# Substitutions in a nanobody against a Tenacibaculum DUF1493 protein

The target was a DUF1493 family protein from Tenacibaculum, possibly a single domain of it.

Target sequence: METITNIEFIKFIESFSGNYNFVFTRSTLLENDLGITGDDGCDFIKEYAIVFSVDISEFLPSKYFYPEPSLWRSFRNIKIQPLTLGDLENGIIQGYLK

Starting nanobody, numbered sequentially: DVQLVESGGGLVHPGGSLRLSCAASGRTDSLKGMGWFRQAPGKDREFVAAIHLIIGHTYYADSVQGRFTISRDNDKNSVYLQMNSLKPEDTAVYYCAAAERVVSLREPGKYDYWGRGTQVTVSS

The two are predicted to dock like this:
Amino acid sequence: METITNIEFIKFIESFSGNYNFVFTRSTLLENDLGITGDDGCDFIKEYAIVFSVDISEFLPSKYFYPEPSLWRSFRNIKIQPLTLGDLENGIIQGYLK
Amino acid sequence: DVQLVESGGGLVHPGGSLRLSCAASGRTDSLKGMGWFRQAPGKDREFVAAIHLIIGHTYYADSVQGRFTISRDNDKNSVYLQMNSLKPEDTAVYYCAAAERVVSLREPGKYDYWGRGTQVTVSS
Repeated sequence: METITNIEFIKFIESFSGNYNFVFTRSTLLENDLGITGDDGCDFIKEYAIVFSVDISEFLPSKYFYPEPSLWRSFRNIKIQPLTLGDLENGIIQGYLK
Repeated sequence: DVQLVESGGGLVHPGGSLRLSCAASGRTDSLKGMGWFRQAPGKDREFVAAIHLIIGHTYYADSVQGRFTISRDNDKNSVYLQMNSLKPEDTAVYYCAAAERVVSLREPGKYDYWGRGTQVTVSS
């Protein structure tokens, strides 16, 4: 898989969640690999949009993050879409994330 | 741990200027963000300005945009708040805060360390 090469984006991720002992790739998953979920996921996307000037007006957090804080964390049948660092890198390049 | 000490507060007439300083000491190499909050008597603590120490991005409350400037000293673990065109409604205790992670620099609950505050009074 292609390695993330945008140094500012790497620094942003590490400033949000701390350092990791693996190399980020375009297929790295925000939730499963980086542990960024729920309200942290929403905060991450908001901060990402501010820092990189990305239009998130059509981005639906409920599509990608479990509702948090809520009792809904126990519902195993809620299906959310994966969100990769590649998706976010594309958002920086194109100026929007949906 | 990290210690934060604010300075530069005082009394100033409307339209005047003040420069607040926040000196960080201790394990400061872990800090990723710093910001300023303020609390007027009888009001909740509110966000004023912040700086992402790694990326350099700055954040401002709408009420201070264009009048206040946050900056940092690259050689020291210090941030500054230049406050211009001060108004009576800017009167408050100003608090410096620092965070080891940048999650949301506008939210006080996302900061790990706090200073004791410095009083700013804007009065005729």

All structures and binding changes were computational predictions rather than measurements.

## Step 1: I55Y

With I55Y, predicted binding was severely compromised. The binder's Ile55, in CDR2, had rested against the target's Glu8, Phe12 and Val51, but the variant could not be placed reliably. This partly hydrophobic patch may have suited a compact aliphatic group better than a large phenol ring.

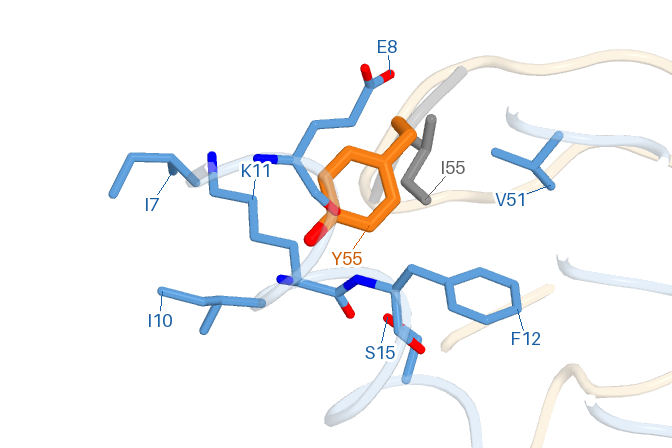
I55Y near the target's Glu8, Phe12 and Val51, with the old side chain gray, the new one orange and target residues blue. The close-ups each come from a single predicted structure, whose polar contacts are dashed; the discussion ignores those that don't recur across predictions.

## Step 2: S104K

The predicted outcome of S104K was a large loss of target engagement. Ser104, in CDR3, had only grazed the target's Glu47. Lysine offered a complementary charge, yet no dependable complex emerged, perhaps for lack of room.

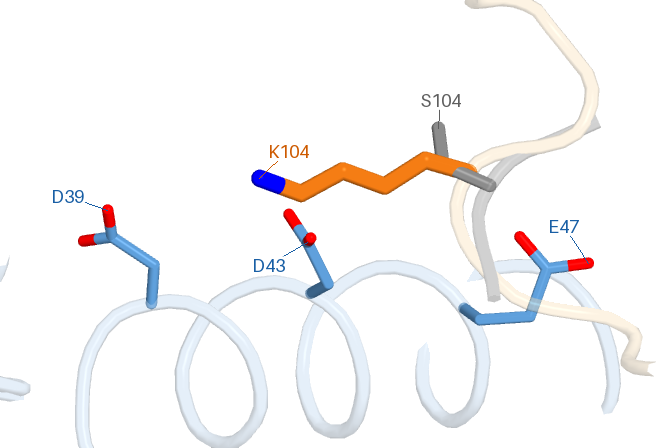
S104K near the target's Asp39, Asp43 and Glu47.

## Step 3: L105P

Modelled binding after L105P was tentatively much reduced. Leu105, in CDR3, had made little contact beyond brushing the target's Glu47. Proline removes a backbone NH and restricts the loop, either of which might explain why the binder's placement became uncertain.

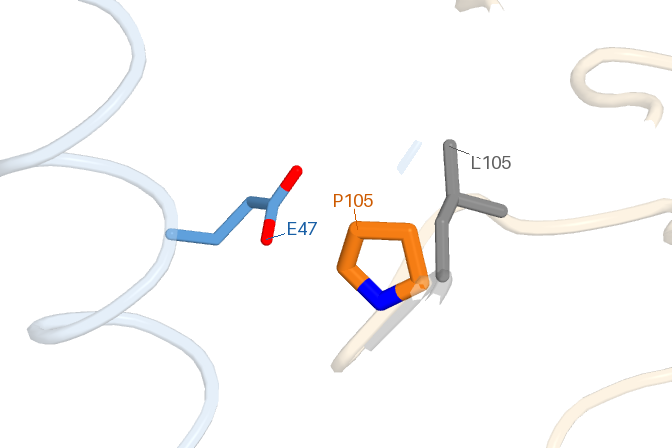
L105P beside the target's Glu47.

## Step 4: Y59F

Relative to the running best, Y59F was predicted to be highly detrimental. Tyr59, in CDR2, had hydrogen-bonded to the target's Glu47 and lain against Glu47 and Ile50. The variant lacked a convincing orientation, suggesting that the hydroxyl mattered in the starting interface.

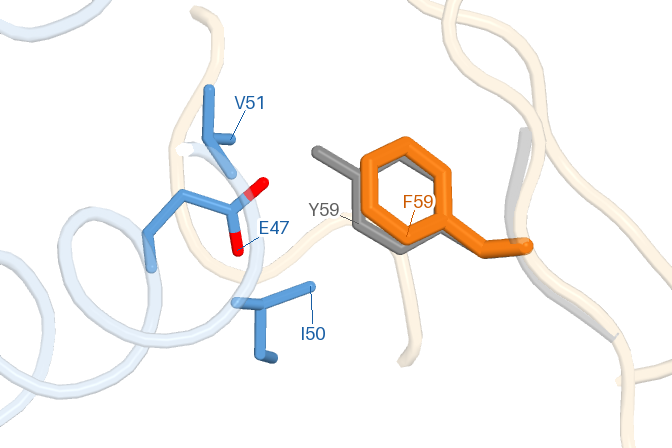
Y59F with the target's Glu47, Ile50 and Val51.

## Step 5: H52T, S104H and K110R

Much weaker binding was computed for H52T, S104H and K110R together. His52, in CDR2, had skimmed the target's Ser15, and Ser104 its Glu47, while Lys110, in CDR3, had formed a salt bridge with its Asp43. Arginine preserved that positive charge, but no reliable complex resulted, and no single substitution could be blamed.

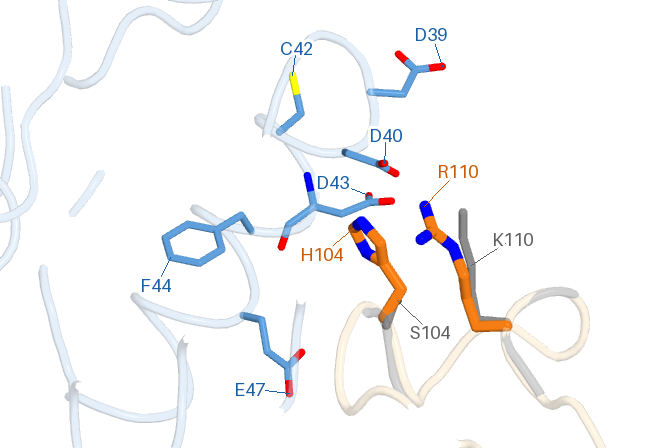
S104H and K110R near the target's Asp40, Asp43 and Glu47.

## Step 6: I54F, V103S and S104E

With I54F, V103S and S104E, the model expected binding to be badly compromised. Ile54, in CDR2, had leaned on the target's Lys11, and Val103, in CDR3, on its Phe16 and Asp43. The variant's position was unresolved. Added bulk at 54, lost hydrophobic contact at 103 and a new acid near the target's Glu47 were all possible causes.

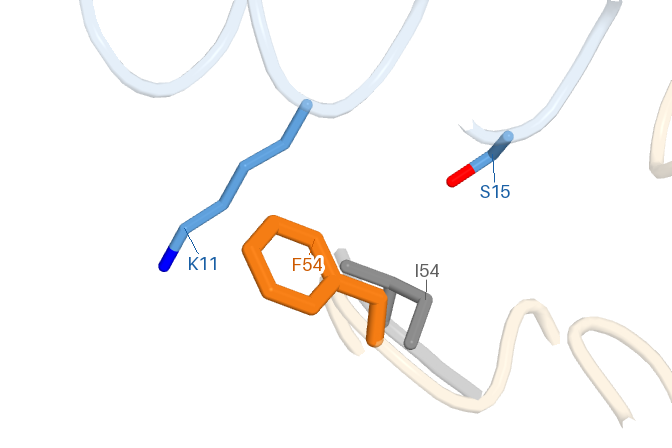
I54F beside the target's Lys11 and Ser15.

## Step 7: R101K

The predicted outcome of R101K was a steep loss. Arg101, in CDR3, had hydrogen-bonded to the backbone of the target's Phe16. Lysine kept the charge but gave no trustworthy complex, so arginine's reach or guanidinium group probably mattered.

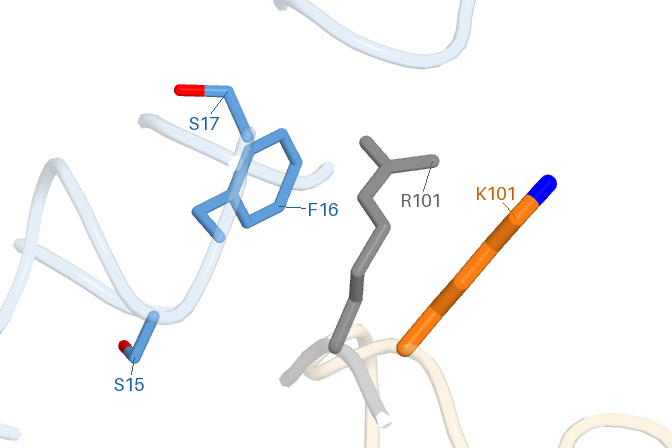
R101K with the target's Ser15, Phe16 and Ser17.

## Step 8: H52Y, V103R and S104G

Predicted binding after H52Y, V103R and S104G was improved. Where His52 had hardly reached the target's Ser15, Tyr52 hydrogen-bonded to its Glu47 and lay against its Val51. Arg103 kept valine's contact with the target's Phe16, added a hydrogen bond to that residue's backbone and formed a salt bridge with Asp40. Gly104, like serine, only brushed Glu47.

Elsewhere, the binder's Ile55 lost its packing against the target's Phe12, and Tyr59 its packing against Glu47. The new polar bonds plausibly outweighed these losses, although the credit could not be divided. All three substitutions entered the running best.

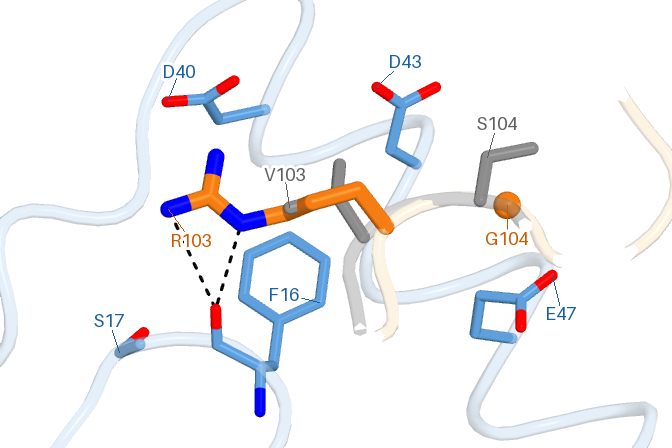
V103R and S104G near the target's Phe16, Asp40, Asp43 and Glu47.

## Step 9: R101K

Against the new running best, R101K was predicted to be detrimental. Arg101 now lay against the target's Phe16 and Ser17, whereas lysine merely skimmed these and Ser15. Charge alone again seemed insufficient, and arginine stayed.

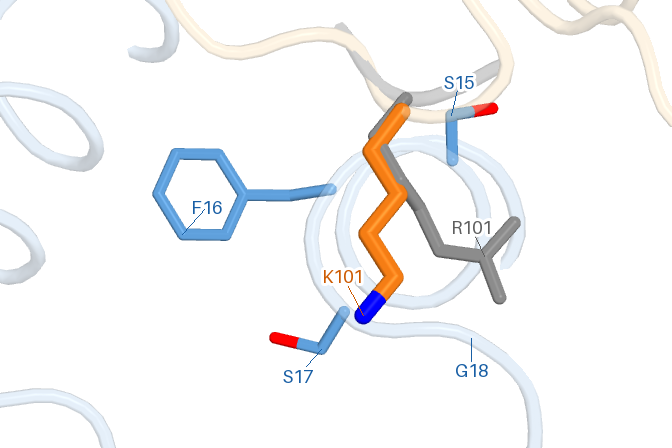
R101K with the target's Ser15, Phe16, Ser17 and Gly18.

## Step 10: I54N

Essentially unaltered binding was computed for I54N. Asparagine traded isoleucine's packing against the target's Lys11 for hydrogen bonds to the Lys11 backbone and Ser15. The binder's Tyr52 gained contact with Ser15, while its Ile55 lost contact with the target's Val51. Gains and losses apparently balanced, and Ile54 was retained.

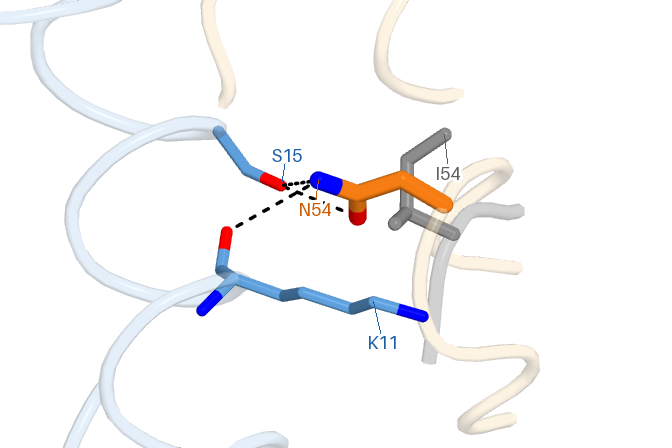
I54N beside the target's Lys11 and Ser15.

## Step 11: R103G

With R103G, predicted binding was heavily compromised. Glycine removed the side chain that had reached the target's Phe16 and paired with its Asp40, and the binder no longer had a clear placement. This isolated change supported Arg103 as an anchor, though added loop flexibility may also have contributed.

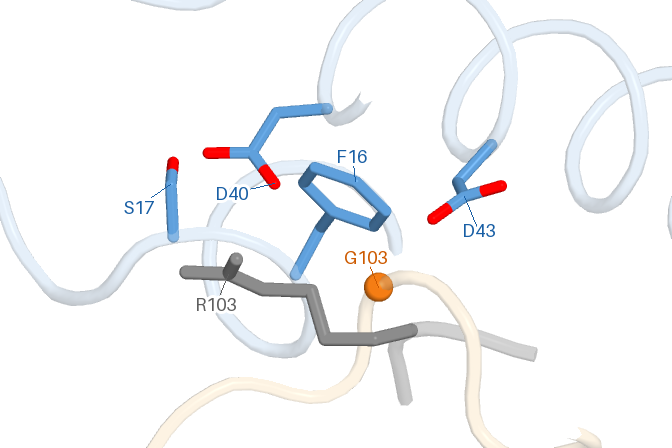
R103G near the target's Phe16, Asp40 and Asp43.

## Step 12: Y52H, H57Y and R103S

The modelled outcome of Y52H, H57Y and R103S was a major loss. His57, in CDR2, had touched the target's Val51 and hydrogen-bonded to the backbone of Ile50 and Val51. It was replaced along with the tyrosine that bonded to Glu47 and the arginine that paired with Asp40. No credible complex remained, and the three effects could not be separated.

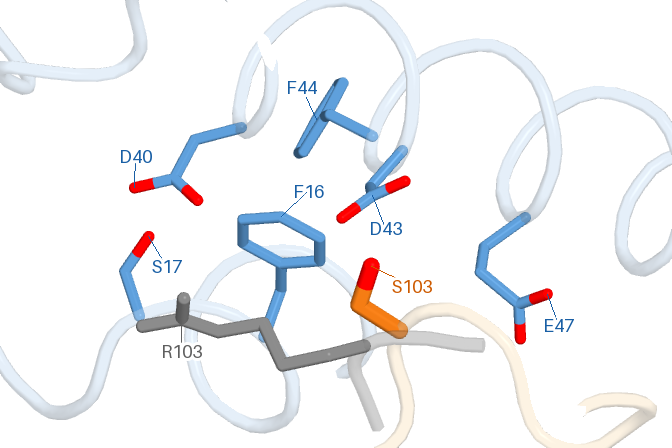
R103S near the target's Phe16, Asp40 and Asp43.

## Step 13: G104V

Predicted binding after G104V was sharply reduced. Gly104 had scarcely met the target's Glu47, so lost contacts did not explain the variant's uncertain placement. Branched valine may have crowded the site or disfavored a backbone shape open to glycine.

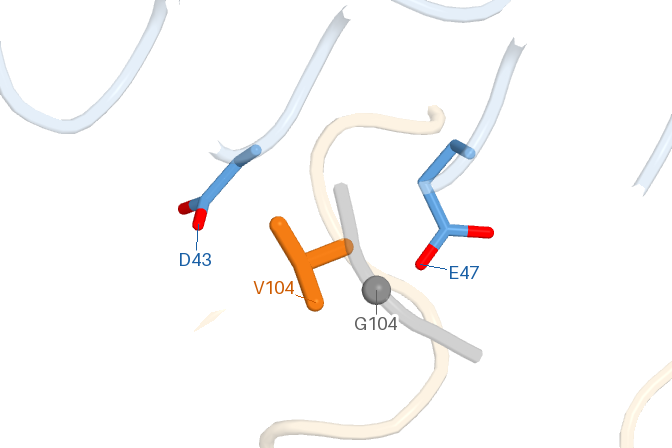
G104V beside the target's Asp43 and Glu47.

## Step 14: K32N, R101G and G104S

Relative to the running best, K32N, R101G and G104S together were likely very detrimental, according to the model. Lys32, in CDR1, had rested on the target's Ser15, and Arg101 on its Phe16 and Ser17. Shortening both plausibly left this stretch unsupported, but the return of serine at 104 could also have contributed to the poorly defined complex.

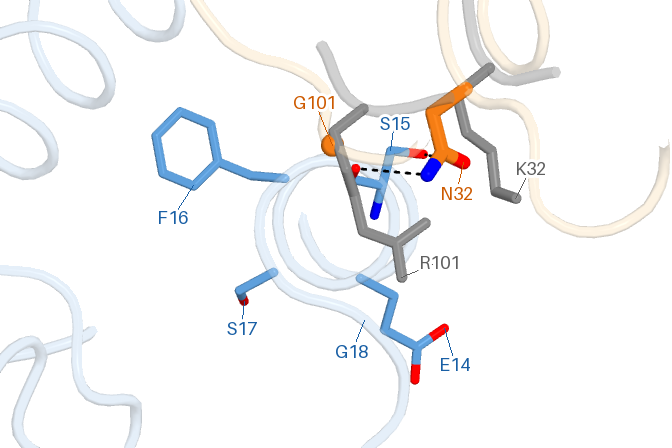
R101G and K32N near the target's Ser15, Phe16 and Ser17.

## Step 15: Y52H, V102N and R103S

Far weaker binding was computed for Y52H, V102N and R103S. Val102, in CDR3, had lain against the target's Ser15 and shared a backbone-to-backbone hydrogen bond with it. The variant made this position polar and again gave up Tyr52 and Arg103, the partners of the target's Glu47 and Asp40. Any of these changes might have cost it a reliable orientation.

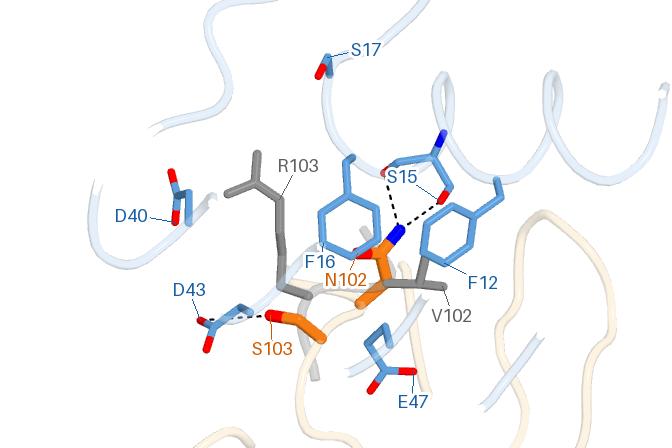
V102N and R103S near the target's Ser15, Phe16 and Asp40.

## Step 16: V102T

With V102T alone, binding was expected to be greatly compromised. Threonine resembles valine in shape and could in principle have kept the backbone bond to the target's Ser15, yet no convincing complex formed. A hydroxyl was probably unwelcome so near the target's Phe12 and Phe16.

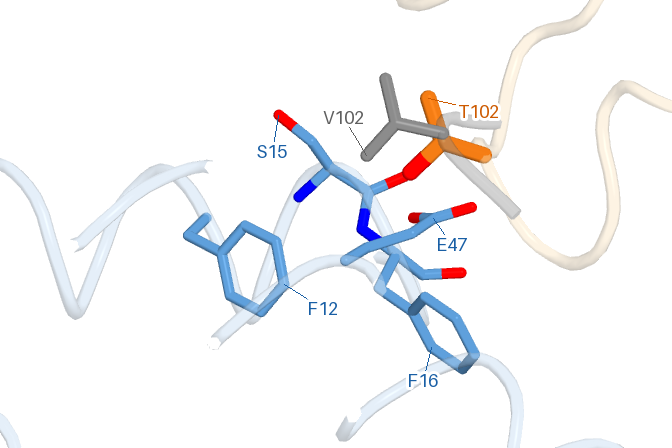
V102T with the target's Phe12, Ser15 and Phe16.

## Step 17: Y52W

The predicted outcome of Y52W was a large loss. Tryptophan lacked the hydroxyl suited to bonding with the target's Glu47, and its wider ring may not have fitted against Val51. The variant could not be positioned dependably, suggesting that aromatic character was not enough.

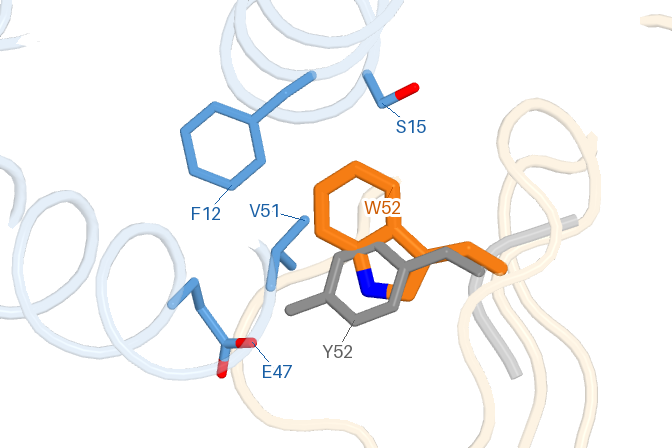
Y52W near the target's Phe12, Glu47 and Val51.

## Step 18: I54D

Predicted binding after I54D was improved. Ile54 had pressed against the target's Lys11, while aspartate only grazed Lys11 and Ser15. Elsewhere, Ile55 lost contact with the target's Val51, and an unfavorable approach between the binder's Glu107 and the target's Asp43 disappeared.

The contacts did not clearly explain the gain. Longer-range attraction to Lys11 would fit the lack of benefit from uncharged asparagine, but no salt bridge appeared. Asp54 was carried forward.

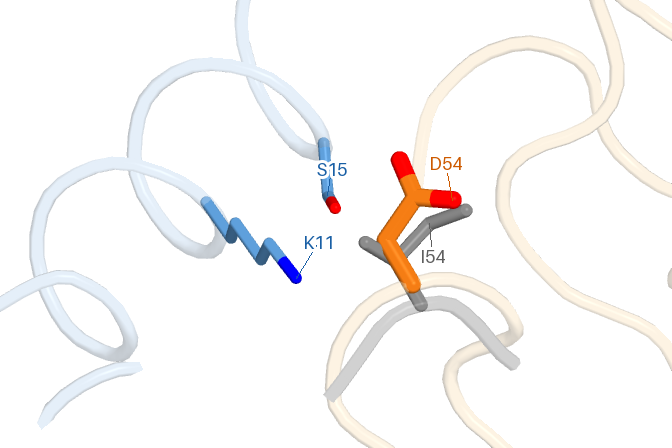
I54D beside the target's Lys11 and Ser15.

## Step 19: H57K

Relative to the running best, H57K was predicted to be beneficial. Lysine lay against the target's Val51, as histidine had, and the differences arose elsewhere. The binder's Val102 gained contact with the target's Phe12 and Phe16, and Leu105 gained a backbone hydrogen bond to Glu47, while Tyr59 lost its bond to that glutamate. A better-seated CDR3, or extra positive charge near an acidic surface, may have been responsible. Lys57 was kept.

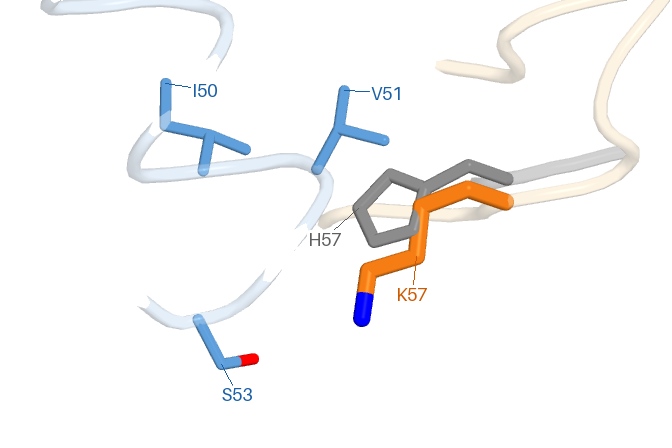
H57K with the target's Ile50, Val51 and Ser53.

## The final design and what this target favors

The best design carried H52Y, I54D, H57K, V103R and S104G. It had a confidently modelled interface and was predicted to bind far better than the starting nanobody.

Final sequence: DVQLVESGGGLVHPGGSLRLSCAASGRTDSLKGMGWFRQAPGKDREFVAAIYLDIGKTYYADSVQGRFTISRDNDKNSVYLQMNSLKPEDTAVYYCAAAERVRGLREPGKYDYWGRGTQVTVSS

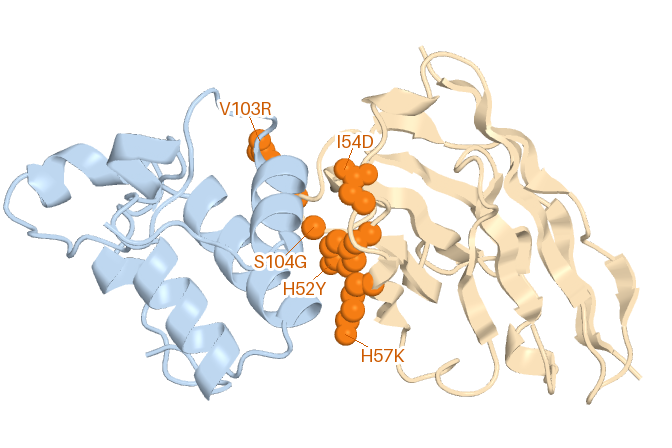
The whole final complex, with the target pale blue, the binder pale orange and side chains that differ from the start as orange spheres.

In CDR3, the predictions favored arginine at 101 against the target's Phe16 and Ser17, nonpolar valine at 102 against its Phe12, Ser15 and Phe16, and arginine at 103 spanning Phe16 and Asp40. Glycine suited 104, and leucine at 105 made a backbone bond to Glu47. The binder's Lys110 paired with the target's Asp43, although the like-charge approach of Glu107 to that residue was present again in the final model.

In CDR2, they favored tyrosine at 52 to bond with the target's Glu47, isoleucine at 55 against its Phe12 and Val51, and tyrosine at 59 against its Ile50. Aspartate at 54 and lysine at 57 helped, apparently indirectly.

The predictions argued against larger rings at 52 or 55, bulky side chains at 104, proline at 105 and removing the arginine side chain at 103. Even the conservative R101K, V102T and, in the starting design, Y59F were disfavored, suggesting that this target required precise shape and polarity as well as complementary charge.